The target was a phage gp6-like head-tail connector protein from a Candidatus Bathyarchaeota archaeon, or possibly one domain of it. Its site combined helical surface with neighbouring loops, and the binder was a 70-residue minibinder that met it with two helices.

Target sequence: MVQVTVDRVRSKLNLTADDIPDSTVEAHIGDAAAWLTGEIGSTLNPEDCTEEERLAIEQLAAVYCYLTVTGTEATGYSVALTGLSFSGPAEKVAQIEFLRDQVLSFVKRRKHSDSGILSLEGK

Starting binder sequence: DNKEARRQGLEYTLERALVILAQLIDHLEELIKNAKPGDPEDIKRIERATTIVENNKAFIARLIEQLEAV

Co-folded model of the target and the binder:
Amino acid sequence: MVQVTVDRVRSKLNLTADDIPDSTVEAHIGDAAAWLTGEIGSTLNPEDCTEEERLAIEQLAAVYCYLTVTGTEATGYSVALTGLSFSGPAEKVAQIEFLRDQVLSFVKRRKHSDSGILSLEGK
Amino acid sequence: DNKEARRQGLEYTLERALVILAQLIDHLEELIKNAKPGDPEDIKRIERATTIVENNKAFIARLIEQLEAV
Repeated sequence: MVQVTVDRVRSKLNLTADDIPDSTVEAHIGDAAAWLTGEIGSTLNPEDCTEEERLAIEQLAAVYCYLTVTGTEATGYSVALTGLSFSGPAEKVAQIEFLRDQVLSFVKRRKHSDSGILSLEGK
Repeated sequence: DNKEARRQGLEYTLERALVILAQLIDHLEELIKNAKPGDPEDIKRIERATTIVENNKAFIARLIEQLEAV
């Protein structure tokens, strides 16, 4: 089991402590975990999670941090994730869209896994 | 209904945005407090943090306008 850290979130988009304070990154980690918990229906704990869960939380928290730095805060507005429009240099926008798409892929996998499709034969 | 769900979503977003703005303002105040007079790197840090604060104030203003329109 692993944990999400401020430094891991910042490194996803090369953000620095001058760009965004630790307290704000931690708020975004909490909000990311809460959003994911609501989407998949099981609690994600950023302090004690699987490697896959850590990746999803840190990717979403990094997206939230970017929105804060550019002034397009979207924390807690779940409809905005698929419809978000990001501003900035094309390479940065592509990187952020990749992170968003990875988060959505994780959600889809966890929802499918929770359907109980393959409970037969103890598999 | 849909109107009430939209209002509640906007109110939650505004609440979170205000928490974030307070943190950004505290960060700006710390940068100003710790800055060496005339240090160009400290001046750049303060300018960047000021811009981020102003951008987030503008975002909050847009949220308030959206809430008034619900």

The helical part of the target's site comprised Ser23, Thr24, Ala27, His28 and Asp31, together with Thr68 to Thr70. The loops ran from Ala17 to Pro21 and from Gly71 to Val79. All structures and outcomes here came from computation, not from measurements of binding. Each mutant was made from the running best, initially the starting binder, and compared with it.

## Mutant 1: p.Ile20Val

The mutation p.Ile20Val, in the binder's first helix, gave a predicted loss. Isoleucine had rested against the target's Thr24 and His28, whereas valine reached only Thr24. Valine has the same branch at the beta carbon but is one carbon smaller, which probably left it too short to span this helical surface. The starting binder remained the running best.

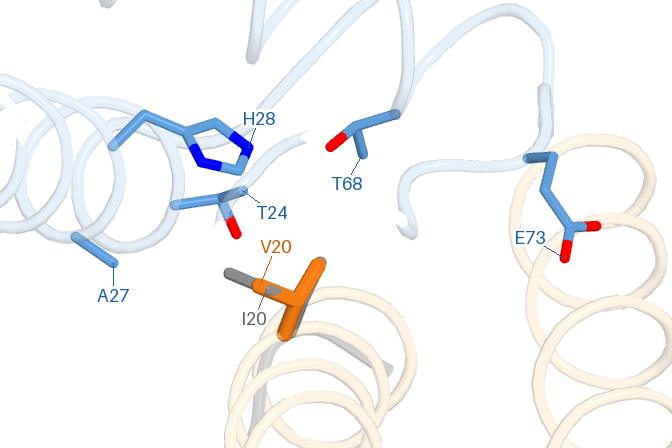
Close-up of p.Ile20Val, with the old side chain in gray, the new one in orange, and the target's Thr24, Ala27, His28, Thr68 and Glu73 in blue. The close-ups each come from a single predicted structure, whose polar contacts are dashed; some don't hold up in repeat predictions, and the text doesn't count them.

## Mutant 2: p.Arg48Gln

In the second helix, p.Arg48Gln brought a large predicted loss. The binder's Arg48 had formed a salt bridge with the target's Asp19, and with glutamine there the complex could not be modelled reliably. Glutamine can make hydrogen bonds, but it is shorter and uncharged, so the result suggested that this acidic loop needed a positive partner.

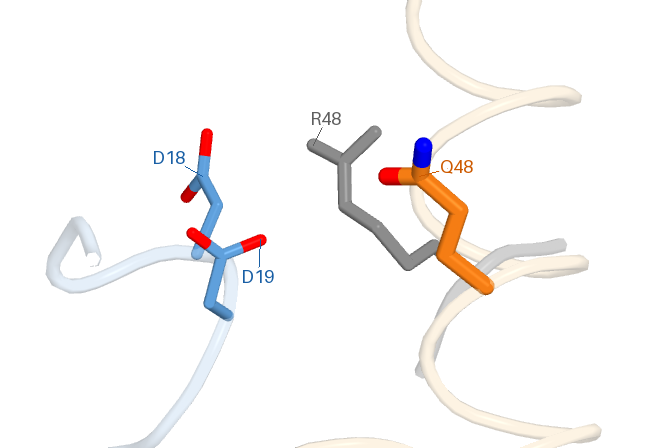
The p.Arg48Gln mutation beside the target's Asp18 and Asp19.

## Mutant 3: p.Arg16Leu

A predicted loss followed p.Arg16Leu in the first helix. Arginine had both lain against the target's Asp31 and formed a salt bridge with it. Leucine kept the contact but could not pair with the charge.

Elsewhere, the binder's Tyr12 gained a hydrogen bond to Asp31 and its His27 met the target's Asp18, while its Asn56 lost a hydrogen bond to the backbone of the target's Thr68. The new contacts apparently did not make up for the missing ones, and the mutation was dropped.

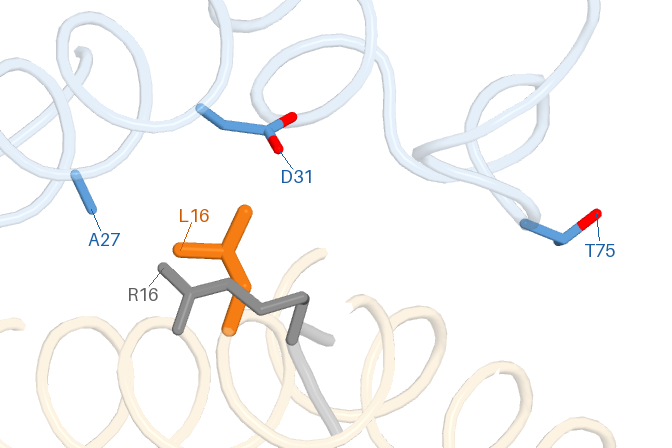
Close-up of p.Arg16Leu with target residues Ala27, Asp31 and Thr75.

## Mutant 4: p.Ile20Asn

With p.Ile20Asn, the predicted loss was large. The first-helix isoleucine had covered the target's Thr24 and His28, but the asparagine mutant had no dependable placement on the target. A short, polar amide was probably a poor substitute for a branched hydrocarbon, since taking an amide out of water is costly unless it finds hydrogen-bond partners.

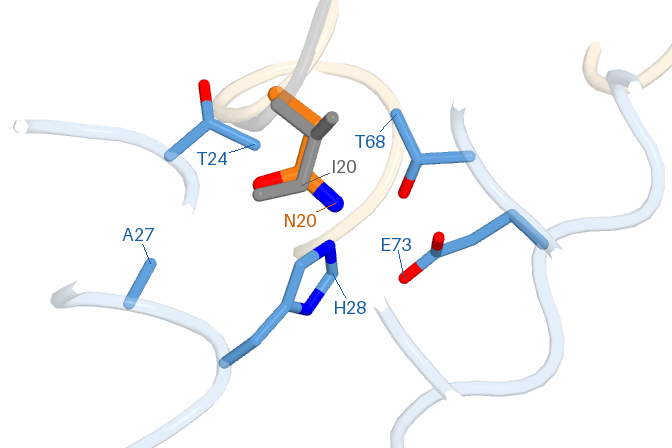
The p.Ile20Asn mutant laid onto the earlier design's pose, with the target's Thr24, Ala27, His28, Thr68 and Glu73.

## Mutant 5: p.Ile20Thr

At the same binder position, p.Ile20Thr produced a predicted loss. Where isoleucine had sat against the target's Thr24 and His28, threonine only grazed Thr24 and Thr68. Threonine is polar but shaped much like valine, and both cost less than asparagine. This suggested that a beta branch preserved part of the fit, even when the side chain fell short of His28.

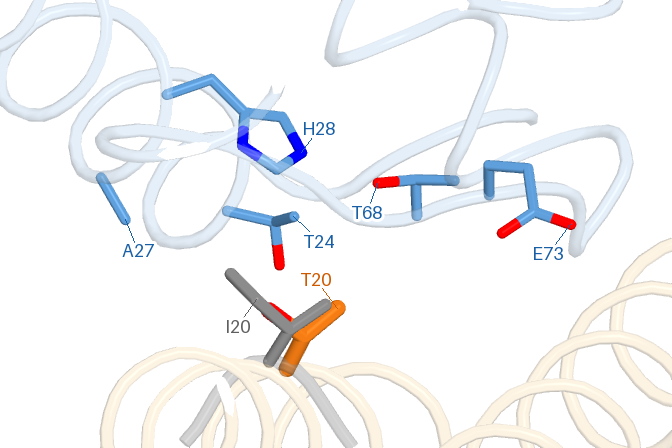
Close-up of p.Ile20Thr among the target's Thr24, Ala27, His28, Thr68 and Glu73.

## Mutant 6: p.Ile52Ser

The second-helix mutation p.Ile52Ser led to a large predicted loss. The binder's Ile52 had made a hydrophobic contact with the target's Val69, and the serine mutant yielded no trustworthy model of the complex. Small and polar, serine offers little surface to a valine, so the missing nonpolar bulk was a likely cause.

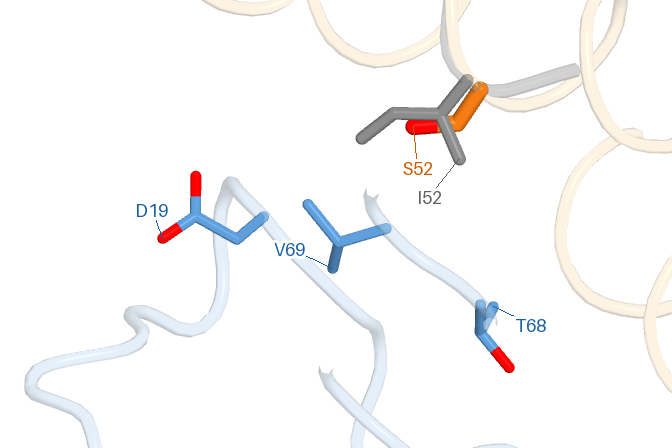
The p.Ile52Ser mutant superposed on the earlier design's pose, near the target's Asp19, Thr68 and Val69.

## Mutant 7: p.Gln23Asn

Shortening a first-helix side chain with p.Gln23Asn resulted in a predicted loss. The binder's glutamine had lain along the target's Ser23 and Thr24 and hydrogen-bonded to Thr24. Asparagine only brushed Ser23, Thr24 and Ala27, and the hydrogen bond was gone. The amide group was the same, but with one less methylene it presumably could not reach its partner.

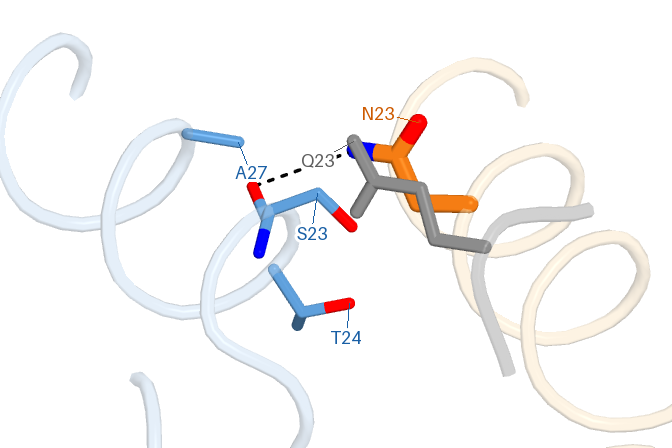
Close-up of p.Gln23Asn facing the target's Ser23, Thr24 and Ala27.

## Mutant 8: p.Ile52Gly

The outcome of p.Ile52Gly was a large predicted loss. It removed the side chain that had met the target's Val69, and the binder's position on the target became uncertain. Glycine also tends to destabilize helices, but serine had fared similarly, so the simplest shared explanation was that Val69 needed a sizeable hydrophobic partner.

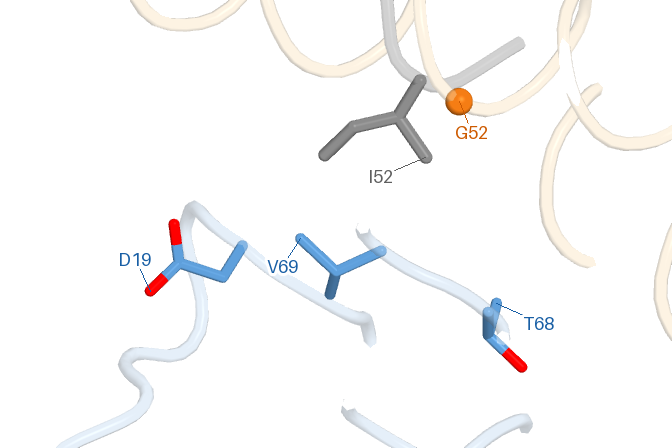
The p.Ile52Gly mutation with target residues Asp19, Thr68 and Val69.

## Mutant 9: p.His27Trp

In the first helix, p.His27Trp gave a large predicted gain. Histidine had touched only the target's Pro21, whereas tryptophan lay across Asp18, Asp19, Ile20 and Pro21 of that target loop. The broad indole ring probably helped by covering much more of the loop, and aromatic faces generally sit well against proline.

The binder's Gln23 stopped packing against the target's Thr24, though their hydrogen bond remained. This mutant became the running best, and Trp27 was carried forward.

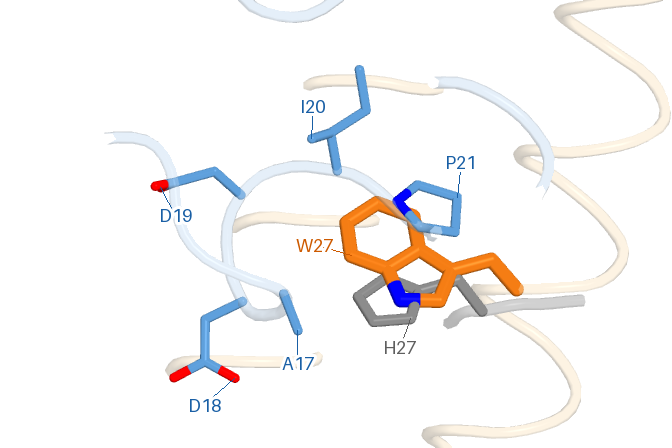
Close-up of p.His27Trp beside the target's Ala17, Asp18, Asp19, Ile20 and Pro21.

## Mutant 10: p.Phe59Val

A predicted gain came from p.Phe59Val in the second helix. In the running best, phenylalanine had only skimmed the target's Gly71 and Ala74, while the smaller valine settled against Gly71, Glu73 and Ala74. The binder's Tyr12 also gained contact with the target's Tyr77, and its Leu63 with Ala74. The binder's Arg16 no longer lay against the target's Asp31 but kept the salt bridge.

Removing the bulky ring may have let this target loop sit closer to the binder. The mutant, carrying both Trp27 and Val59, became the running best.

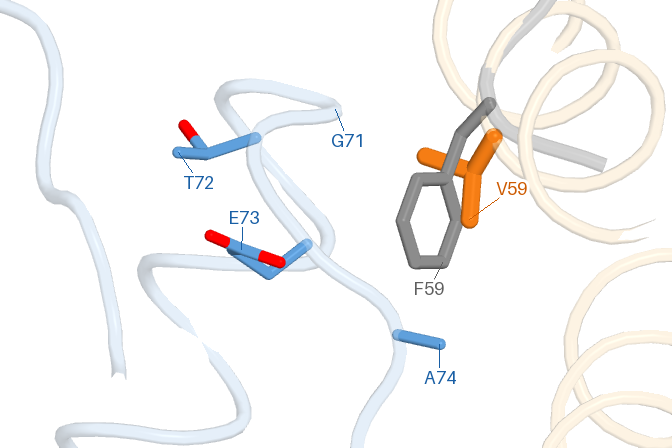
The p.Phe59Val mutation next to the target's Gly71, Thr72, Glu73 and Ala74.

## Mutant 11: p.Ile20Leu

Exchanging isomers in the first helix, p.Ile20Leu caused a large predicted loss. Leucine kept isoleucine's contact with the target's His28 but not the one with Thr24. The binder's Gln66 gained a hydrogen bond to the target's Glu73, and its Leu63 came away from Ala74.

Leucine matches isoleucine in size and is similarly hydrophobic, but it branches one carbon farther from the backbone. Shape therefore seemed to matter here, with bulk near the backbone helping to cover Thr24. The binder kept Ile20.

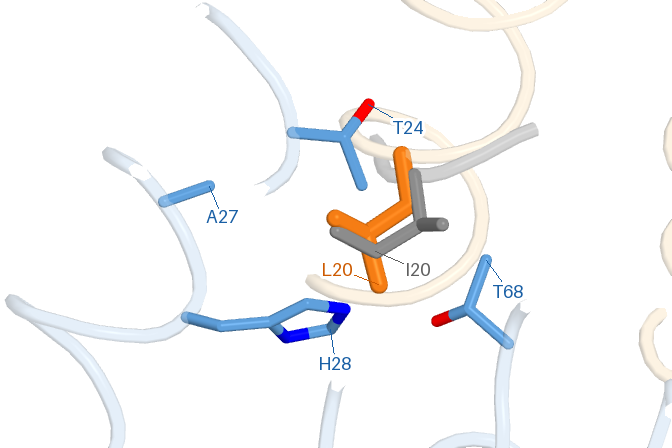
Close-up of p.Ile20Leu with the target's Thr24, Ala27, His28 and Thr68.

## Mutant 12: p.Arg45Met

For p.Arg45Met, in the second helix, there was a large predicted loss. Arginine had leaned against the target's Asp18 and formed a salt bridge with it, and no reliable binding arrangement emerged with methionine. Methionine is also long and flexible but carries no charge. As at the binder's Arg48, charge pairing with the acidic loop appeared to be important.

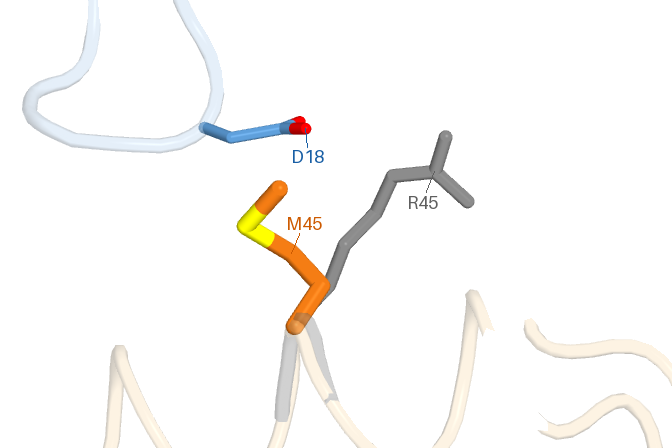
The p.Arg45Met mutant laid onto the earlier design's pose, beside the target's Asp18.

## Mutant 13: p.Thr13Leu

The mutation p.Thr13Leu, early in the first helix, ended in a large predicted loss. In the running best, threonine had hydrogen-bonded to the target's Ser78. Leucine instead pressed against Tyr77 and Ser78, with no hydroxyl to keep that bond. The small polar side chain may have suited this loop better than added hydrophobic bulk, although the contacts alone did not explain the size of the loss.

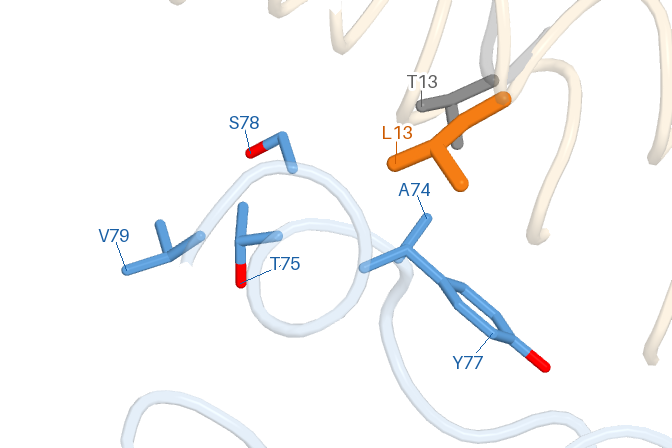
Close-up of p.Thr13Leu near the target's Ala74, Thr75, Tyr77, Ser78 and Val79.

## Mutant 14: p.Leu24Lys

A large predicted loss accompanied p.Leu24Lys in the first helix. Leucine had fitted against the target's Pro21 and Thr68, linking separate stretches of the site. The lysine mutant could not be placed on the target with confidence. It probably brought a charge to an uncharged patch with no acid to pair with, while giving up leucine's compact hydrophobic shape.

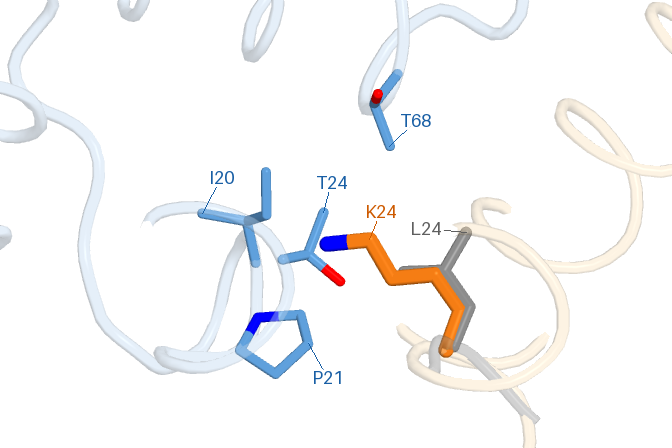
The p.Leu24Lys mutant superposed on the earlier design's pose, with the target's Ile20, Pro21, Thr24 and Thr68.

## Mutant 15: p.Ile20Met

The p.Ile20Met mutant showed a large predicted loss. Like leucine, methionine met the target's His28 but gave up isoleucine's contact with Thr24. Other contacts disappeared too: the binder's Gln23 lost a hydrogen bond to the backbone of the target's Ser23, its Trp27 left Asp18, and its Leu63 left Ala74.

Asparagine, leucine and methionine all lack a beta branch and all gave large predicted losses, whereas valine and threonine cost less. That pattern suggested a need for both the branch and isoleucine's reach, though leucine and methionine were tried in a later running best.

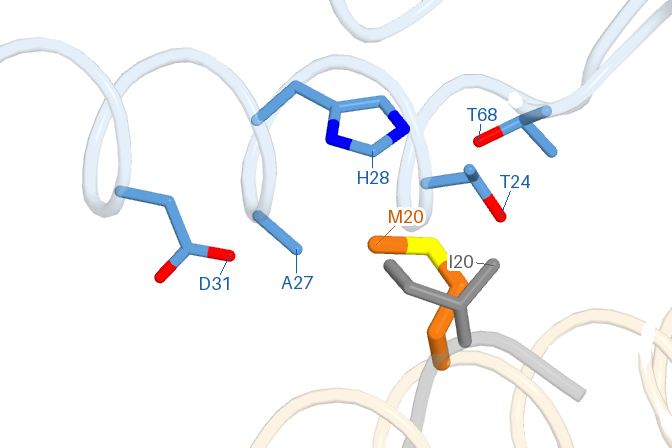
Close-up of p.Ile20Met among the target's Thr24, Ala27, His28, Asp31 and Thr68.

## Mutant 16: p.Gln23Glu

In the first helix, p.Gln23Glu produced a large predicted loss. Glutamine had rested on the target's Ser23 and hydrogen-bonded to its backbone and to Thr24. Glutamate made only glancing contact with Ser23, Thr24 and Ala27. Farther away, the binder's Val59 gained contact with the target's Thr72 and its Arg62 formed a salt bridge with Glu73, but Val59 and Leu63 both lost Ala74.

Glutamate has glutamine's length, yet it cannot normally donate a hydrogen bond and adds negative charge near an already acidic site. Taken with the asparagine result, this suggested that the position needed both the length and the neutral amide.

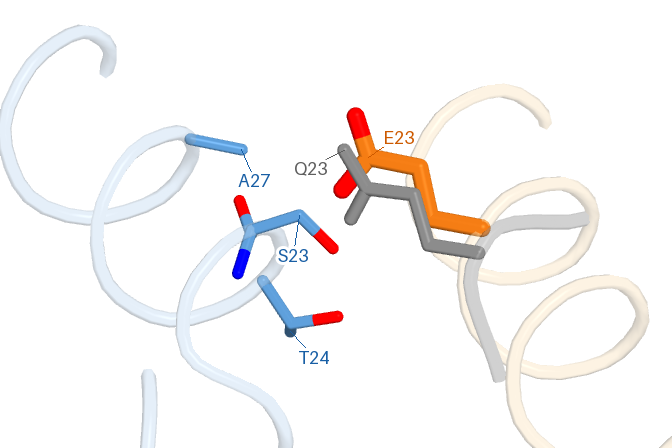
The p.Gln23Glu mutation facing the target's Ser23, Thr24 and Ala27.

## The final design

The best design overall was mutant 10, carrying p.His27Trp and p.Phe59Val. It represented a large predicted gain over the starting binder, and its interface was modelled with confidence.

Final binder sequence: DNKEARRQGLEYTLERALVILAQLIDWLEELIKNAKPGDPEDIKRIERATTIVENNKAVIARLIEQLEAV

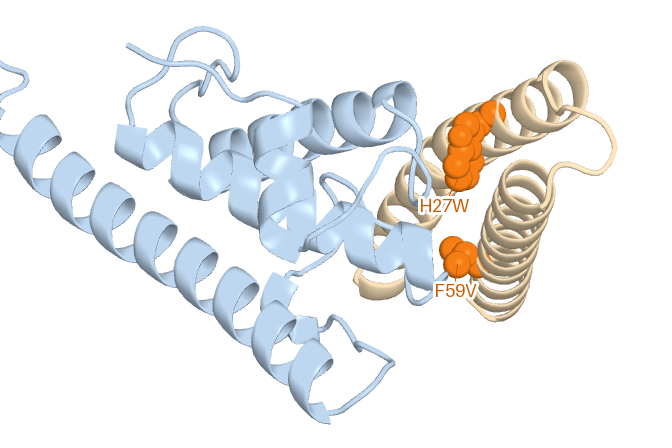
The whole final complex, with the target in pale blue, the binder in pale orange, and the side chains changed by p.His27Trp and p.Phe59Val as orange spheres.

## What the target wanted from a binder

The predictions favored positive charges opposite the target's aspartates: the binder's Arg45 at Asp18, Arg48 at Asp19 and Arg16 at Asp31. Every uncharged replacement tried there gave a predicted loss, larger at the loop than at Asp31.

They also favored hydrophobic side chains of the appropriate shape, with the binder's Ile20 spanning the target's Thr24 and His28, Leu24 against Pro21 and Thr68, and Ile52 against Val69. A broad aromatic, Trp27, suited the target loop from Asp18 to Pro21, while the compact Val59 suited the loop from Gly71 to Ala74.

Neutral hydrogen-bonding side chains were preferred at the binder's Gln23, facing the target's Ser23 and Thr24, and at Thr13, facing Ser78. The binder's Tyr12, Asn56, Arg62 and Leu63 also made contacts in the final model but were never mutated.

The changes to avoid in the binder, on these predictions, were neutralizing the interface arginines at 16, 45 and 48, shrinking position 52, putting charge at 24, shortening or acidifying 23, placing a bulky hydrophobic residue at 13, and replacing Ile20, even with its closest chemical relatives.